Engineer: The target is methylated-DNA--protein-cysteine methyltransferase from Streblomastix strix, possibly a single domain of it.
Target sequence: MKKYAVFDTPIGKLTAEEDNGSITKLRCVDNSGIIESNTQLFDRLRVWLADYFAGKKSTDNIPVKPSGTEFQLEVWDQLQQIKYGETKTYGEIAKNIAKKRGIDKMSAQAVGQASNRNPIALLIPCHRMVGADGIGGYGHGNSGIESKRTLLKLEGHSNL
Starting binder, a nanobody: QVQLVESGGGLVQAGGSLRLSCAASGRTSGLLIMGWFRQAPGKEREFVAAIYLILGTTYYADSVKGRFTISRDNAKNTVYLQMNSLKPEDTAVYYCAASNSIGGDIESPSEYNYWGQGTQVTVSS

Here is the predicted structure of the unmutated complex.
């Protein structure tokens, strides 16, 4: 059974979805009519979020299980490997995927599109993927590019 | 563990200004949010303004938007509430509040772990 909680954060009210002990969604969506639950996983997430927005590197490994196409899952896995305070470009992620698939190249635009579909903000850190020339876009499930700029500033990137 | 001390309250004519201060002391390193609530006689405590300390993101009740400004000085663990264009309906005890946690509604008093003793603001006609 899916369970829900709402967290009021600097980038908006994030609604979390939990299923079978993993976070499956964390995004800014209409939360009217949601019946919230208290769970151990949501308590862990609450601490994780508080630490993150206080400028601390959170060390808890909150389990995530996003749903998506095989390509989307591959992109989101690459995003999860970008450490706090680091960034990667769309092109770098595309090159990593091409290398893993044994092909010559992968579209950076396709990587960006998959990243915009990220269902789990912050825990799958799509905000850490940037363009070669600047900040780039930020996905549909979250606030826009202002939220991305805020998150990057929090992680020490004041000039993006 | 965290103590909050308000100052700057007093009596002021309608249309005037006051600046409230709230200094935090104790185990402040984990504080995430500080803000202001107010309570008029016979009414519920209501949200006024809040600020996330690291990012500086601010929130205001509709009734004070454009007239009040919340700001912070993290070096002093202090937040300020600049109150301009004061009205008699702003008369209340103003409470500083703080939280080291994230809840579902930043405007709810239940989201805040620490509270000051309050400072009286009286706005006369």
């Amino acid at each position: 059974m899916k369970k829900y909680a709402v967290f009021d954060t600097p980038i908006g009210k994030l609604t979390a979805e939990e299923d079978n002990g993993s976070i499956t969604k964390l995004r800014c969506v209409d939360n009217s009519g949601i019946i919230e639950s208290n769970t151990q996983l949501f308590d862990r997430l609450r601490v994780w979020l508080a630490d993150y927005f206080a400028g601390k590197k959170s060390t808890d490994n909150i389990p995530v299980k996003p749903s998506g196409t095989e390509f989307q899952l591959e992109v989101w896995d690459q995003l999860q490997q970008i450490k706090y305070g680091e960034t990667k470009t769309y092109g770098e992620i595309a090159k990593n995927i091409a290398k893993k698939r044994g092909i010559d190249k992968m579209s950076a635009q396709a990587v960006g599109q998959a990243s915009n579909r990220n269902p789990i903000a912050l825990l799958i850190p799509c905000h850490r993927m940037v363009g070669a020339d600047g900040i780039g876009g930020y996905g549909h499930g979250n606030s826009g590019i202002e939220s991305k700029r805020t998150l990057l500033k929090l992680e020490g990137h004041s000039n993006l | 563990q965290v103590q909050l001390v308000e100052s700057g309250g007093g009596l002021v004519q309608a249309g005037g200004s006051l600046r409230l201060s709230c200094a935090a002391s104790g185990r402040t390193s984990g504080l995430l949010i500080m803000g202001w609530f107010r309570q008029a006689p016979g009414k519920e405590r209501e949200f006024v303004a809040a600020i996330y300390l690291i990012l500086g993101t601010t929130y205001y009740a509709d009734s004070v938007k454009g007239r009040f400004t919340i700001s912070r000085d993290n070096a002093k663990n202090t937040v300020y509430l600049q109150m301009n264009s004061l009205k008699p309906e702003d008369t209340a005890v103003y409470y500083c509040a703080a939280s080291n946690s994230i809840g579902g509604d930043i405007e709810s008093p239940s989201e805040y772990n620490y509270w000051g003793q309050g400072t009286q603001v009286t706005v006369s006609s």
Every structure and every binding outcome discussed here is computed from a modelled interface, not measured.

Engineer: Residues are numbered sequentially along each chain. The first trial pairs two CDR2 mutations, Leu55Phe and Thr57Ile. Could they give the binder a tighter hold on the target?

Analyst: In the baseline, binder Leu55 sits against target Pro10, Phe53, Thr150 and Leu154, and binder Thr57 rests on Pro10. The prediction is a much looser hold, so the baseline stays. The model finds no reliable placement for the double mutant, so there are no new contacts to read. One inference is that the added bulk doesn't fit a surface already filled by leucine and threonine, but the trial can't say which mutation does the harm.

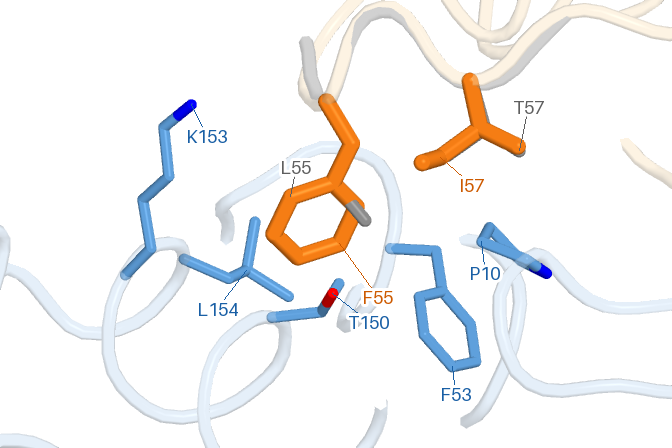
Close-up of Leu55Phe and Thr57Ile laid onto the earlier design's pose, with the old side chains gray, the new ones orange and target residues Pro10, Phe53, Thr150, Lys153 and Leu154 blue. Here and below, any dashes link polar atoms that lie close in one sampled model; the text goes by what most predictions agree on, which may be fewer bonds.

Engineer: Next come two CDR3 mutations, Gly103Ala and Ile106Leu. Where does this variant stand relative to the baseline in terms of binding the target?

Analyst: Both positions work on target Asp8. Gly103 pairs with it backbone to backbone, while Ile106 hydrogen-bonds to it through its own backbone and rests its side chain on it. The variant is predicted to stand ahead, and it becomes the new baseline. Ala103 and Leu106 keep all of those contacts. Elsewhere, the backbone hydrogen bonds from binder Ile102 to Arg46 and from Gly104 to Lys13 disappear. The listed contacts therefore don't explain the gain, and it can't be assigned to either mutation.

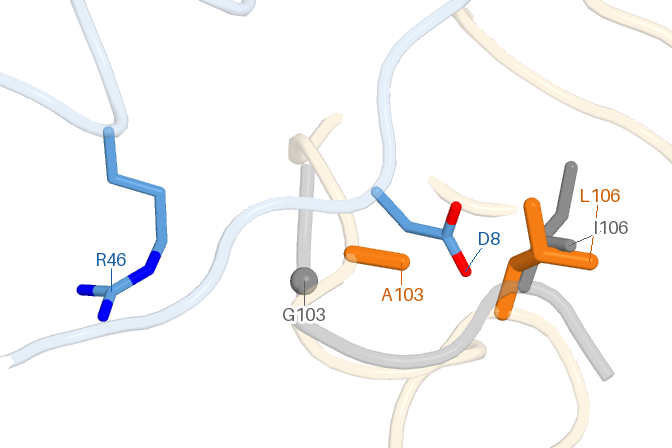
Close-up of Gly103Ala and Ile106Leu with target residues Asp8 and Arg46.

Engineer: From that new baseline, the trial combines Leu32Tyr in CDR1 with Leu106Pro in CDR3. Does the pair improve the affinity of this binder for the target?

Analyst: Leu32 nestles against target Ala50, Phe53 and Ala54, an entirely nonpolar group. Leu106 holds Asp8 as just described. Predicted affinity drops sharply, and the baseline is kept. No trustworthy pose emerges. Proline's rigid backbone may disturb the hydrogen bond at 106, though tyrosine at 32 could be just as much to blame.

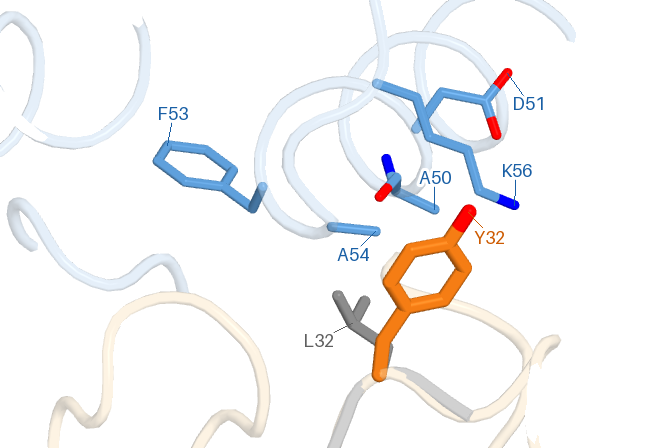
Close-up of Leu32Tyr laid onto the earlier design's pose, with target residues Ala50, Asp51, Phe53, Ala54 and Lys56.

Engineer: Now position 32 is tested alone, with Leu32Trp. How would you characterise the binding outcome?

Analyst: The residue being replaced is the same leucine, lying on Ala50, Phe53 and Ala54. Binding is predicted to be severely impaired, and the baseline stands. Again the model can't settle on a pose. This time a single mutation is responsible, and the likely reason is size: tryptophan is far larger than leucine and may not fit in the space against the helix.

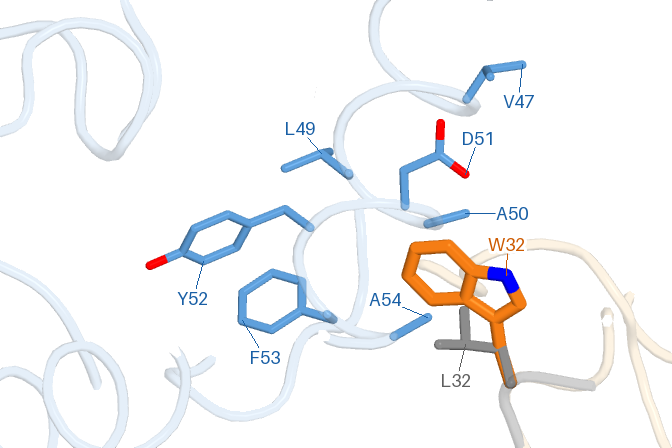
Close-up of Leu32Trp laid onto the earlier design's pose, with target residues Val47, Leu49, Ala50, Asp51, Tyr52, Phe53 and Ala54.

Engineer: The next trial joins Tyr52Phe in CDR2 to Asp105Arg in CDR3. Could that tighten the hold?

Analyst: Tyr52 uses its side chain to hydrogen-bond to the backbone of target Asp8, and its ring covers Thr9 and Pro10. Asp105 is uncomfortably close to Asp8, since both are negative. The predicted hold is looser, though not drastically so, and the baseline remains. Phe52 still covers Asp8, Thr9 and Pro10 but has lost the hydrogen bond. Arg105 gains a salt bridge with target Glu36 and contact with Val6, yet it lies near the positive Lys13. Binder Thr57 also picks up a hydrogen bond to the backbone of Pro10, while binder Glu107 comes close to Asp8, negative against negative. Losing the tyrosine's polar contact may outweigh what the arginine adds, but the two effects aren't separated.

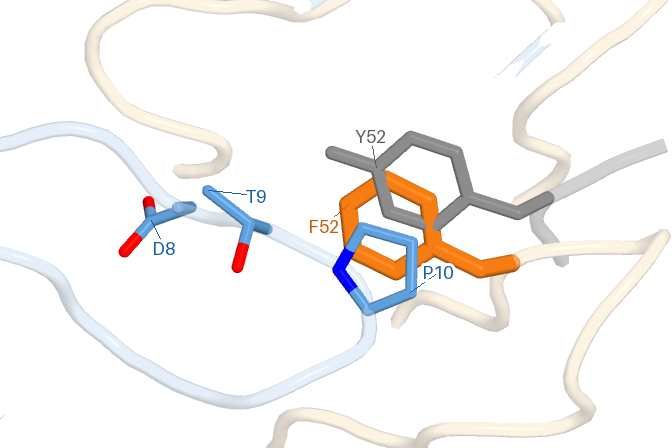
Close-up of Tyr52Phe with target residues Asp8, Thr9 and Pro10.

Engineer: Then Leu32Met and Leu55Tyr together. Where does that variant stand against the baseline?

Analyst: Leu32 lies on Ala50, Phe53 and Ala54, and Leu55 on Pro10, Phe53, Thr150 and Leu154. The variant is predicted to fall far behind, so the baseline is unchanged. Here a pose does exist, but it shifts. Met32 has no lasting contact with the target. Tyr55 keeps Pro10, Phe53 and Thr150 and gains a hydrogen bond to the backbone of Phe53, but it loses Leu154. Thr57 and Tyr59 form new contacts around Asp8, Pro10 and Gly12, while Ile54 lets go of Ala54 and Ile102 lets go of Phe7 and Leu49. The new polar contacts probably don't repay the lost nonpolar ones.

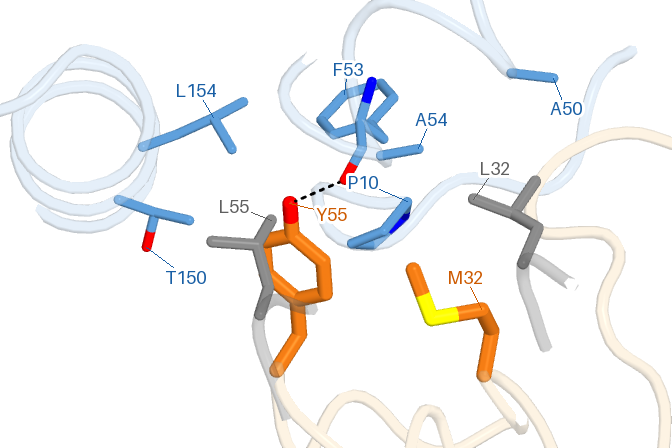
Close-up of Leu55Tyr and Leu32Met with target residues Pro10, Ala50, Phe53, Ala54, Thr150 and Leu154.

Engineer: Back in CDR3, the trial is Asp105Gly with Leu106Arg. Does affinity improve?

Analyst: The mutations remove a negative charge near target Asp8 and place a positive one beside it, at the position where Leu106 holds Asp8 by backbone and side chain. Predicted affinity nevertheless falls steeply, and the baseline is retained. There is no dependable pose, so the contacts can't explain why. Simple charge attraction would suggest the opposite. Glycine may make the loop too flexible, but that is only a possibility.

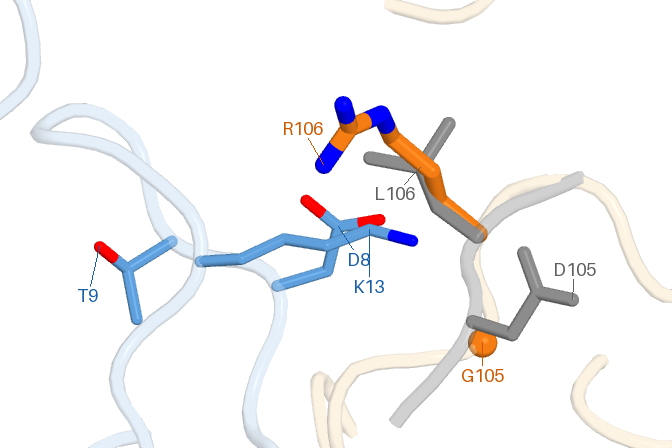
Close-up of Leu106Arg and Asp105Gly laid onto the earlier design's pose, with target residues Asp8, Thr9 and Lys13.

Engineer: Two larger side chains follow: Thr57Trp in CDR2 and Ile102Phe in CDR3. What is the binding outcome?

Analyst: Thr57 makes a small contact with Pro10. Ile102 is more deeply involved, resting on target Phe7, Arg46, Leu49 and Ala50. Binding is predicted to be badly impaired, and the baseline holds. The model offers no pose to rely on. Both replacements are bulky aromatics, so crowding is a reasonable inference, at one position or both.

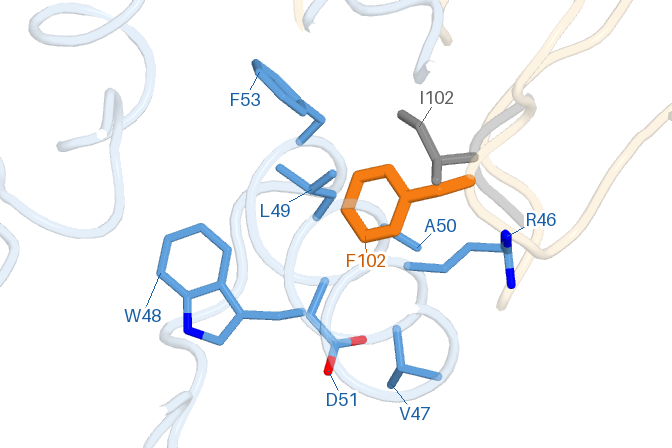
Close-up of Ile102Phe laid onto the earlier design's pose, with target residues Arg46, Val47, Trp48, Leu49, Ala50, Asp51 and Phe53.

Engineer: A single CDR3 mutation now, Gly104Ser. Could it give a tighter hold?

Analyst: Gly104 has only fleeting contact with target Val6, Phe7 and Asp8. The prediction is yes, a tighter hold, and Ser104 joins the baseline. Its side chain hydrogen-bonds to the backbone of Val6 and to Arg46, and neighbouring Ile102 regains its backbone hydrogen bond to Arg46. Because this mutation stands alone, the gain belongs to it. The likely reason is that a small polar side chain finds partners glycine can't reach.

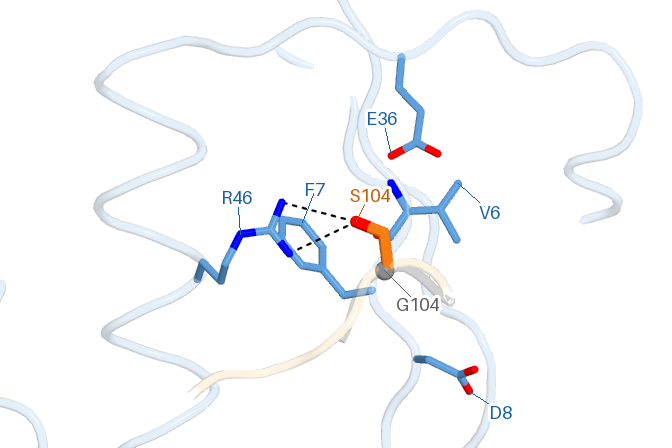
Close-up of Gly104Ser with target residues Val6, Phe7, Asp8, Glu36 and Arg46.

Engineer: With Ser104 in place, the trial is Tyr52Arg plus Leu106Gln. Where does it stand?

Analyst: Tyr52 supplies the side-chain hydrogen bond to Asp8's backbone and covers Thr9 and Pro10. Leu106 makes its usual backbone bond and side-chain contact with Asp8. The variant is predicted to be far behind, and the baseline stays. No convincing pose is found. Arginine gives up the aromatic ring that lies over Pro10, which may matter, but glutamine at 106 may contribute too.

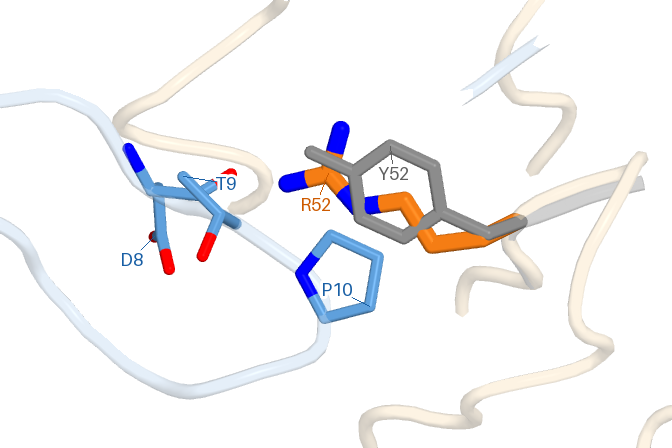
Close-up of Tyr52Arg laid onto the earlier design's pose, with target residues Asp8, Thr9 and Pro10.

Engineer: Ile54Leu, in CDR2, comes by itself. Does it improve affinity?

Analyst: Ile54 rests on target Ala54. Predicted affinity is about steady, so the mutation isn't carried forward. Leu54 keeps Ala54 and adds contact with Leu154. The two side chains are equally nonpolar and nearly the same size, which fits so small an effect.

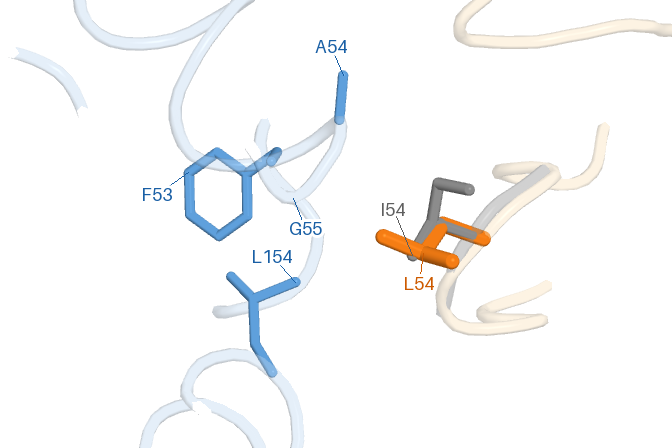
Close-up of Ile54Leu with target residues Phe53, Ala54, Gly55 and Leu154.

Engineer: Next, Leu32Val is paired with Ser101Lys in CDR3. What outcome is predicted?

Analyst: Leu32 covers Ala50, Phe53 and Ala54, whereas Ser101 only grazes Arg46 and Ala50. Binding is predicted to be strongly impaired, and the baseline is kept. Val32 reaches Ala50 alone, and Lys101 grazes Ala50 and nothing more. Valine is probably too short to cover the phenylalanine and the second alanine, though the lysine's share in the loss is unknown.

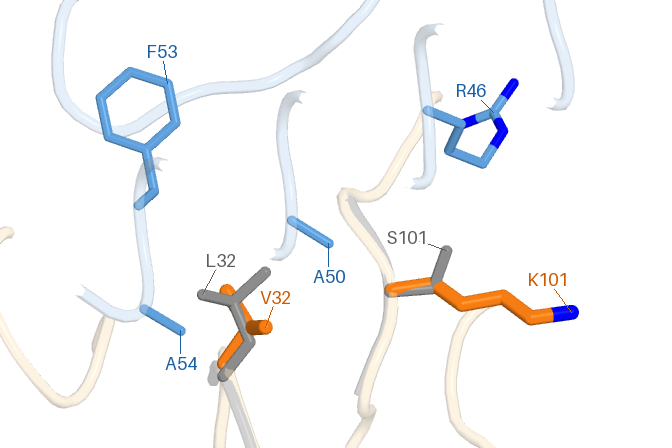
Close-up of Leu32Val and Ser101Lys with target residues Arg46, Ala50, Phe53 and Ala54.

Engineer: Ile102Asp and Ser104Leu are tried together. Could they tighten the hold?

Analyst: Ile102 packs against Phe7, Leu49 and Ala50 and hydrogen-bonds to Arg46 through its backbone. Ser104 reaches the backbone of Val6, and Arg46. The predicted hold is much looser, so the baseline stays. The pose is too uncertain to interpret. A charged aspartate suits nonpolar surroundings poorly, and that may be the main problem, although leucine also removes the serine's polar group.

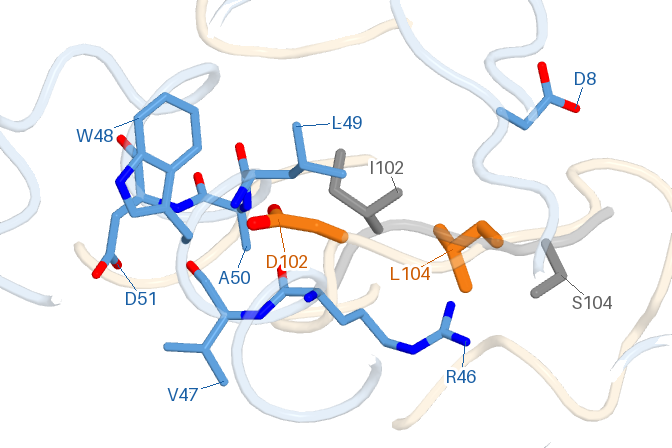
Close-up of Ile102Asp and Ser104Leu laid onto the earlier design's pose, with target residues Asp8, Arg46, Val47, Trp48, Leu49, Ala50 and Asp51.

Engineer: Then Ile54Arg with Asp105Gly. How does this variant compare?

Analyst: Ile54 touches Ala54, and Asp105 sits near the like-charged Asp8. The variant is predicted to trail far behind, and the baseline is unchanged. Arg54 moves onto Gly55 and Leu154, Gly105 has only slight contact with Asp8, and Ser104 loses its hydrogen bond to Val6's backbone. Placing a charge where a nonpolar side chain sat may be costly, but the glycine clouds the picture.

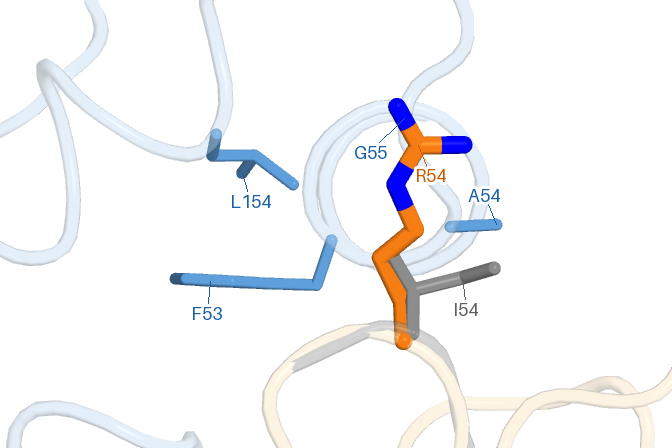
Close-up of Ile54Arg with target residues Phe53, Ala54, Gly55 and Leu154.

Engineer: Thr57Val goes with Leu106Lys. Does this pair improve affinity?

Analyst: Thr57 rests on Pro10, and Leu106 holds Asp8 through its backbone and side chain. Predicted affinity improves, and both mutations enter the baseline. Lys106 keeps the leucine's contacts and adds a salt bridge with Asp8, an attraction of opposite charges that plausibly helps. Val57 just brushes Pro10 and Thr150. Nearby, Asp105 forms a salt bridge with Lys13, and Ser104 exchanges Arg46 for Glu36, while Ile102 loses its backbone bond to Arg46. The gain belongs to the pair, not demonstrably to the lysine.

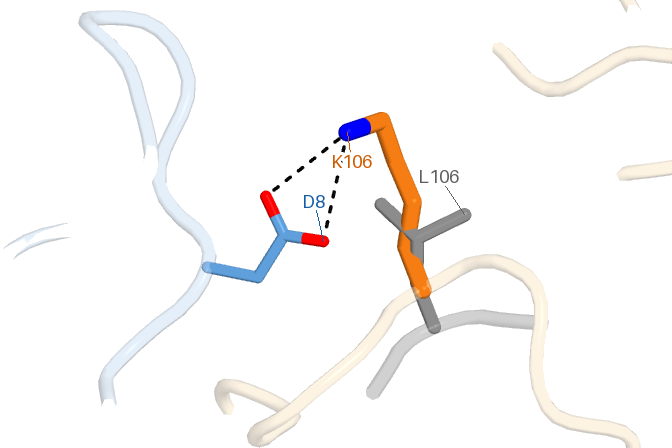
Close-up of Leu106Lys with target residue Asp8.

Engineer: Which design is the best overall?

Analyst: The one carrying Val57, Ala103, Ser104 and Lys106, predicted to bind far better than the starting nanobody.
Best design: QVQLVESGGGLVQAGGSLRLSCAASGRTSGLLIMGWFRQAPGKEREFVAAIYLILGVTYYADSVKGRFTISRDNAKNTVYLQMNSLKPEDTAVYYCAASNSIASDKESPSEYNYWGQGTQVTVSS

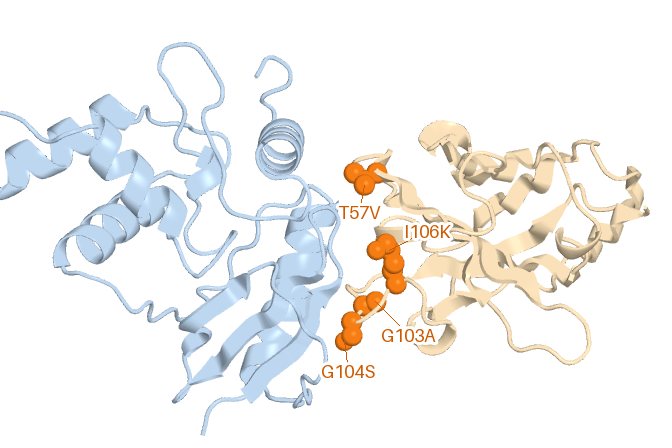
The whole final complex, with the target pale blue, the binder pale orange and the side chains that differ from the start shown as orange spheres.

Engineer: What does this target want from a binder?

Analyst: The predictions favor a nonpolar core with polar contacts beside it. Binder Leu32 belongs against Ala50, Phe53 and Ala54: tryptophan fails there alone, and tyrosine, methionine and valine all fail in pairs. Leu55 and Ile102 also look best left as they are, since every replacement tried at either position appears in a much weaker pair. Position 54 accepts isoleucine or leucine, while arginine there is suspect.

Around Asp8, Tyr52 seems worth keeping for both its ring and its side-chain hydrogen bond, as the phenylalanine and arginine variants both lose ground. A small residue suits 103, and serine at 104 is the clearest single gain. Lysine at 106 looks favorable, but the failed arginine pair warns against assuming that any positive charge will do. Proline and glutamine there also occur only in failures. Asp105 is best kept, with the caution that its replacements were never tested alone. At 57, valine is tolerated within a better pair, whereas isoleucine and tryptophan appear only in losing ones.

What to avoid, then, is extra bulk or charge in the nonpolar core, and giving up the polar contacts around Asp8 without replacing them.